The target is a DUF6614 family protein from Verrucomicrobium: MTHFHVWFSFKEDIPEQQGLGAVAAFLSKLCKESRAVDFHLARNNGQPPRSKLLPYHAEICFADGEALGSAMKLQAQEGIHAGLHGQMLEVIAQFHVEVFSGIAMHEANTSEAATD

The starting binder is a nanobody, numbered sequentially along its chain: QVQLVESGGGSVQAGGSLRLSCVASGDISSVYNLGWFRQAPGKEREGVAALLSAVGGTYYADSVKGRFTVSLDNAKNTVYLQMNSLKPEDTALYYCAAARSFFSFLYRAEDVDYWGQGTQVTVSA

All structures and binding outcomes here are computed predictions, not measurements.

Were the binder to carry F103Y and Y107V, how would it fare against the starting design? Far worse, the prediction says. In the binder's CDR3 loop, F103 sits among the target's F4, F26, L30, F62 and M72, while Y107 rests on target A76. The variant cannot be placed with confidence, so its contacts are unknown. A hydroxyl may be unwelcome in so greasy a pocket, but either mutation could be responsible. The starting sequence remains the working design.

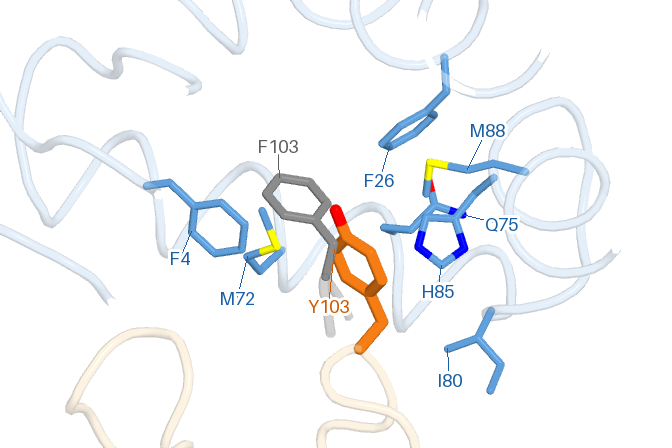
F103Y, with the old side chain in gray, the new in orange, and target residues including F4, F26 and M72 in blue. Only one of the repeated predictions is pictured each time, with dashes for its possible hydrogen bonds; the text counts only contacts that most of the models share.

Is it true that S30N with G57L would leave predicted binding unaffected? No, binding is expected to rise. In CDR1, S30 only lies against target F95, whereas asparagine also hydrogen-bonds to that residue's backbone and reaches target Q94. In CDR2, leucine brushes the target's G69 and M72, where glycine has no lasting contact. The amide's new bond is a plausible cause, though not isolated. Both mutations enter the working design.

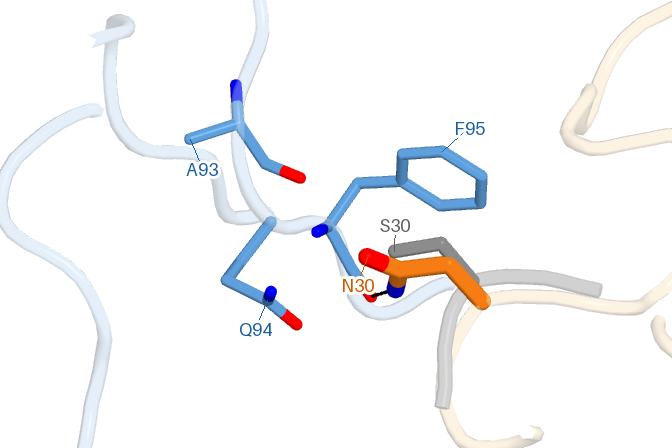
S30N beside target A93, Q94 and F95.

Is F103Y with F105W bad news for binding? Yes, very bad news in the prediction. Binder F105 normally covers the target's M72, K73 and A76, but this variant yields no reliable arrangement to inspect. Both variants containing F103Y behave this way, which casts suspicion on burying the hydroxyl without clearing the bulkier tryptophan. Neither mutation is kept.

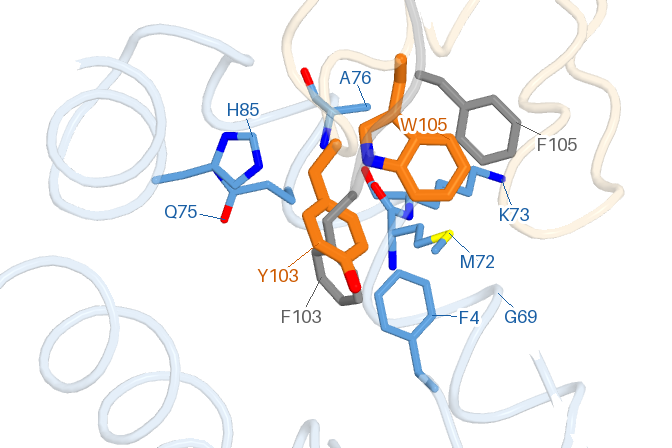
F103Y and F105W laid onto the earlier design's pose, near target F4, M72, K73 and A76.

Does the variant with S29P and A99L enhance binding? No, it sharply reduces predicted binding. Proline trades a faint touch on target Q94 for one on F95, and leucine presses more fully than alanine on target I80. However, binder N30 stops packing against target F95, and binder Y32 loses its hold on target V97. A rigid proline or a crowding leucine may displace CDR1. The working design stands.

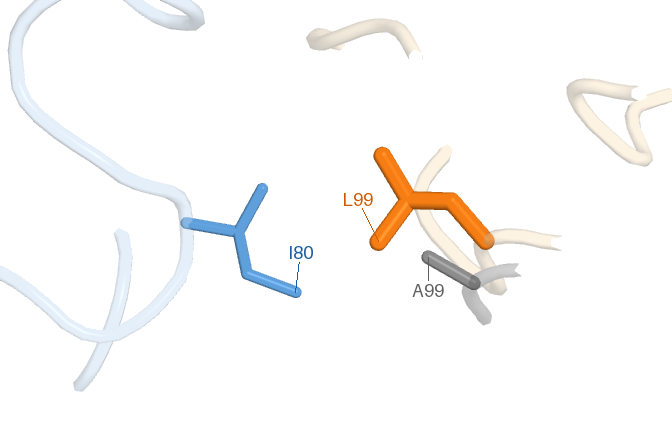
A99L next to target I80.

Gain, loss or no change from Y32K with F102L? A large predicted loss. Binder Y32 lies against the target's F95 and V97 and bonds to the V97 backbone, while lysine finds no stable partner. Leucine at 102 retains the target's V6, M88 and F95 but gives up F4, L89, I92 and V97. Broad aromatic rings probably cover this nonpolar surface better, and both stay.

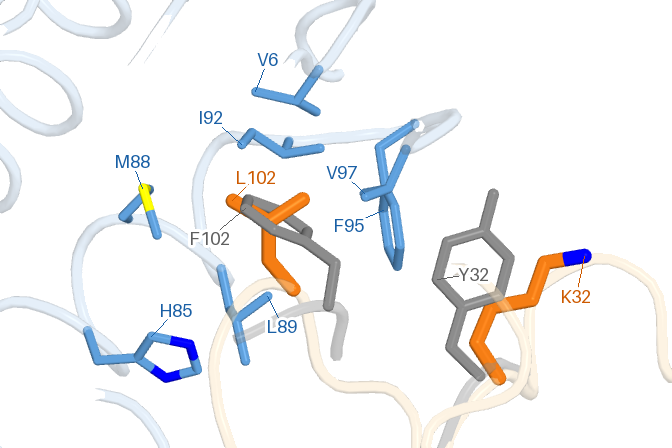
F102L and Y32K with target V6, M88, F95 and V97.

Would F105Y with Y107D disrupt binding? Yes, modelled binding weakens. Tyrosine at 105 holds the target's M72 and K73 but loses A76, and aspartate at 107 abandons the old ring's contacts with target A76 and Q77. Reduced coverage of this helix may explain the decline. The pair is dropped.

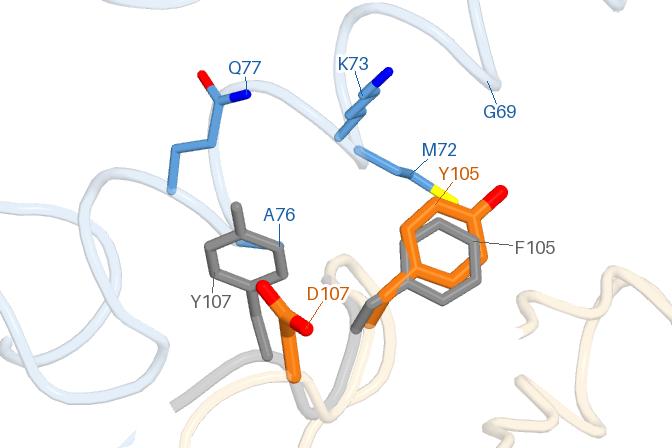
F105Y and Y107D along target M72, K73, A76 and Q77.

Were the binder to carry Y32G and S104I, how would it compare with the working design? It is predicted to fare far worse. Glycine removes the ring that meets target F95 and V97, and binder N30 also lets go of F95. Isoleucine adds packing against target A76 and G79 but cannot reproduce serine's hydrogen bond to the A76 backbone. The added bulk apparently fails to repay these losses, so neither mutation carries forward.

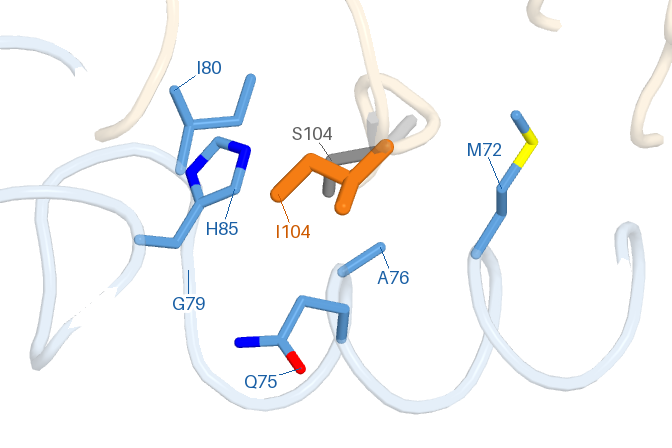
S104I among target Q75, A76, G79 and I80.

Is it true that R100L with F102M would make no difference? No, computed binding drops steeply. Although binder R100 sits near the like-charged target K11, it hydrogen-bonds to the backbone of target L89, I92 and A93. Leucine removes the repulsion but also those bonds. Methionine at 102 meanwhile loses the target's F4, L89 and V97. Either loss could dominate, and the working design is unchanged.

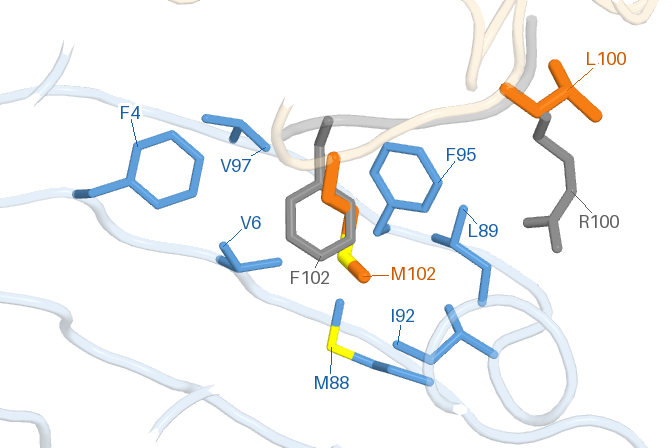
F102M and R100L with target F4, L89, I92 and F95.

Is L52A with S104G bad news for the binder? No, the prediction brings good news. Alanine only grazes target M72, and glycine gives up serine's bond to the target A76 backbone and its packing against Q75 and I80. These local losses do not explain the improvement. Smaller residues may let the loops settle differently: binder N30 gains a bond to the target A93 backbone, N33 meets target I80, and V55 shifts from target V99 to L68. Both mutations are adopted.

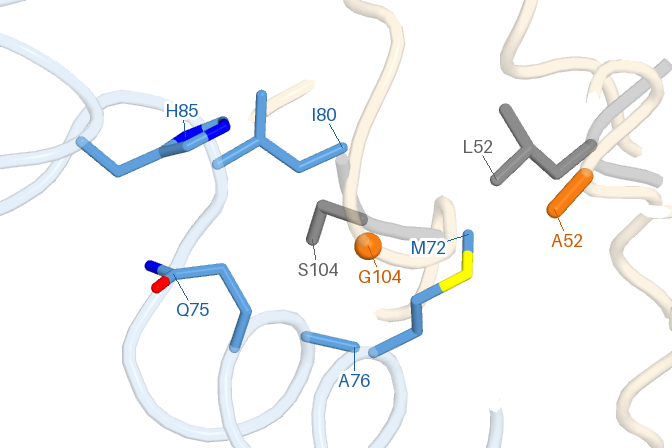
S104G and L52A near target M72, Q75, A76 and I80.

Does the variant with N30F and D113K enhance binding? No, predicted binding is greatly reduced. Phenylalanine still lies against the target's Q94 and F95 but lacks the amide that bonds to the A93 and F95 backbone. Lysine at 113 loses aspartate's hydrogen bond and packing with target H81. Specific polar partners seem valuable at one or both sites, and the binder keeps N30 and D113.

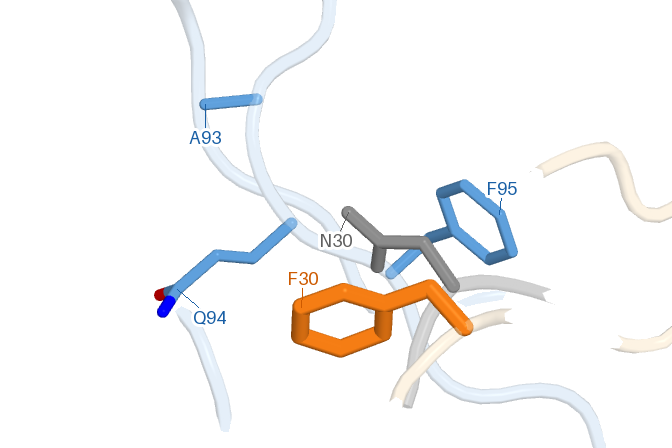
N30F beside target A93, Q94 and F95.

Gain, loss or no change from F105L with R108Y? A predicted gain. Leucine only skims the target's M72, K73 and A76, where phenylalanine sits firmly. At 108, arginine's bond to the target E78 backbone gives way to tyrosine's bond to the Q77 backbone, with added packing against Q77 and G79. Binder L57 also settles onto target G69 and K73. These additions may outweigh the lighter touch at 105, and both mutations join the working design.

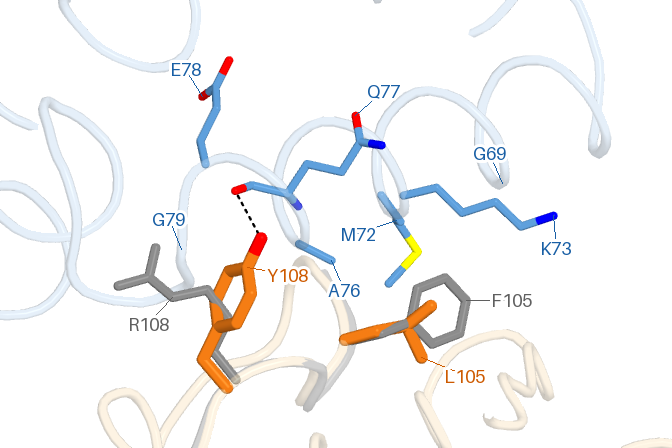
F105L and R108Y with target M72, K73, Q77, E78 and G79.

Would A52N with Y108K disrupt binding? No, modelled binding looks about the same. Asparagine makes fuller contact than alanine with target M72. Lysine preserves the bond to the target Q77 backbone but loses the ring's packing against Q77 and G79. The effects may cancel, or both may be small. The working design stays as it is.

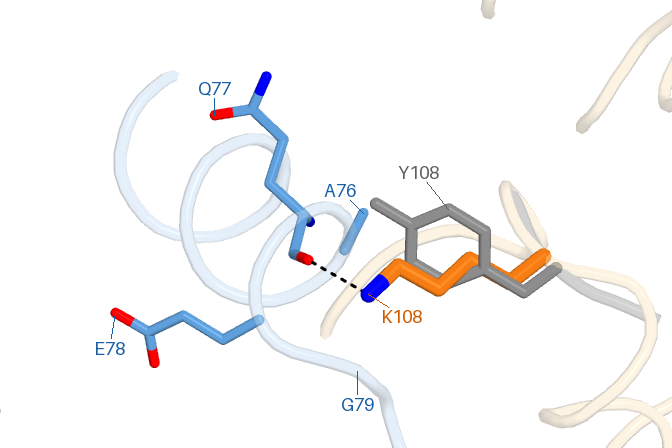
Y108K near target A76, Q77, E78 and G79.

Were the binder to carry S29Q and S101E, how would it fare? Worse than the working design, by prediction. Glutamine loses serine's hydrogen bond to target Q94. Glutamate presses against the target's I80, H85 and L89, which binder S101 touches only lightly. Placing a charge in these largely nonpolar surroundings may cost more than the contact earns. Both mutations are set aside.

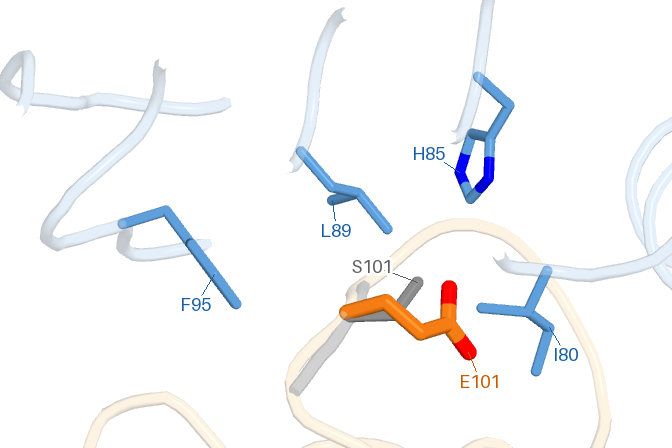
S101E among target I80, H85, L89 and F95.

Is it true that S101V with Y108Q would leave binding unaffected? No, it is expected to fall a long way. Valine leans on target I80, while glutamine bonds to the backbone of target A76 and Q77 without tyrosine's packing. Farther off, binder S29 loses target Q94 and binder Y32 loses target V97. Because the lysine variant sheds the ring at 108 with little net change, a disturbance of CDR1 seems the likelier explanation. Neither mutation is retained.

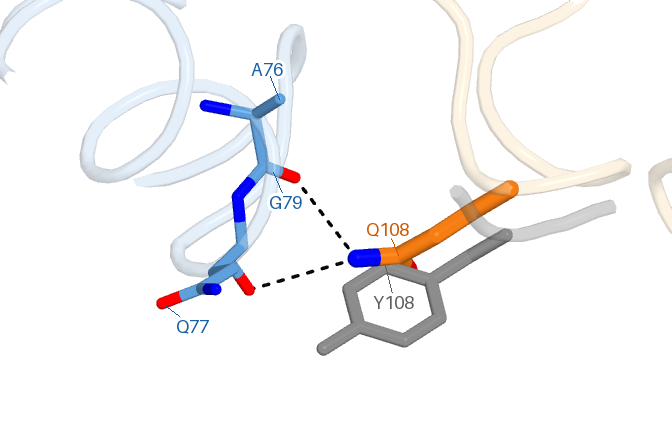
Y108Q beside target A76, Q77 and G79.

Is Y32V with F103M bad news for binding? Yes, the predicted decline is large. Valine makes none of tyrosine's contacts with target F95 and V97. Methionine meets only the target's F4 and M72, leaving behind phenylalanine's contacts with F26, L30, F62, A71, Q75 and H85. The smaller side chains probably underfill their sites, though their shares of the loss cannot be separated. The variant is discarded.

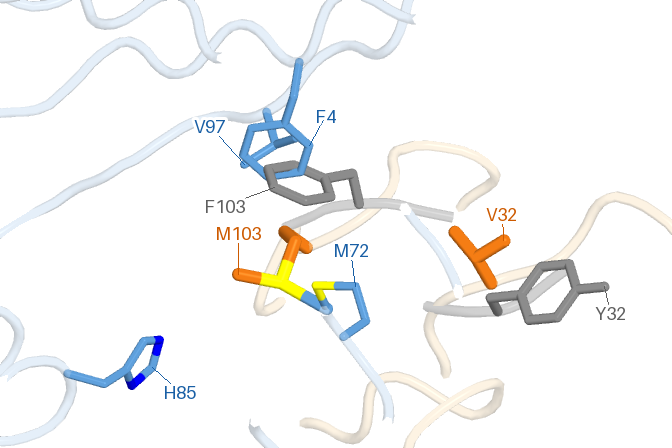
F103M and Y32V, with the old binder laid onto the new pose, near target F4, M72, H85 and V97.

The best design overall carries S30N, L52A, G57L, S104G, F105L and R108Y. It is predicted to bind far better than the start, with a confidently modelled interface.

Its sequence is: QVQLVESGGGSVQAGGSLRLSCVASGDISNVYNLGWFRQAPGKEREGVAALASAVGLTYYADSVKGRFTVSLDNAKNTVYLQMNSLKPEDTALYYCAAARSFFGLLYYAEDVDYWGQGTQVTVSA

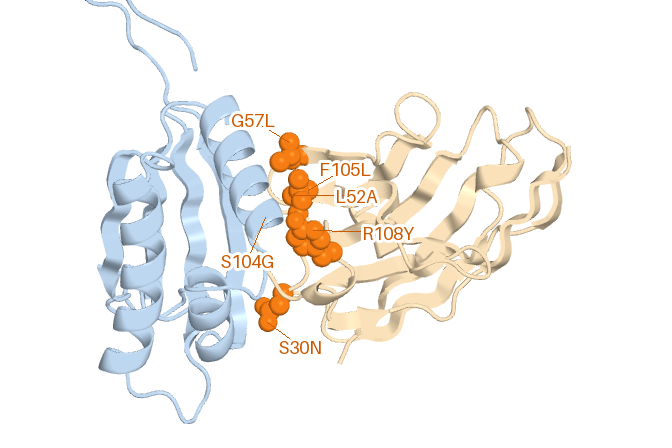
The final complex, with the target in pale blue, the binder in pale orange, and side chains that differ from the start as orange spheres.

Against this target, the predictions favor an aromatic core: binder F103 in the pocket lined by target F26, L30, F62 and M72, binder F102 against target F4, V6 and M88, and binder Y32 over target F95 and V97. Around that core they favor hydrogen-bonding side chains, with the binder's N30 and R100 gripping the target backbone near A93, its S29 meeting target Q94, and its D111 and D113 engaging the target loop at H81.

Since the mutations come in pairs, preferences at single positions remain inferences. On the binder, the predictions lean toward small residues at 99, 101 and 104, accommodate leucine at 57 and 105 and tyrosine at 107, and allow some latitude at 52 and 108. They argue against adding a hydroxyl at 103, replacing the core rings with nonaromatic side chains, introducing acids at 101 or 107, and trading the backbone-binding groups at 30 and 100 for purely hydrophobic ones.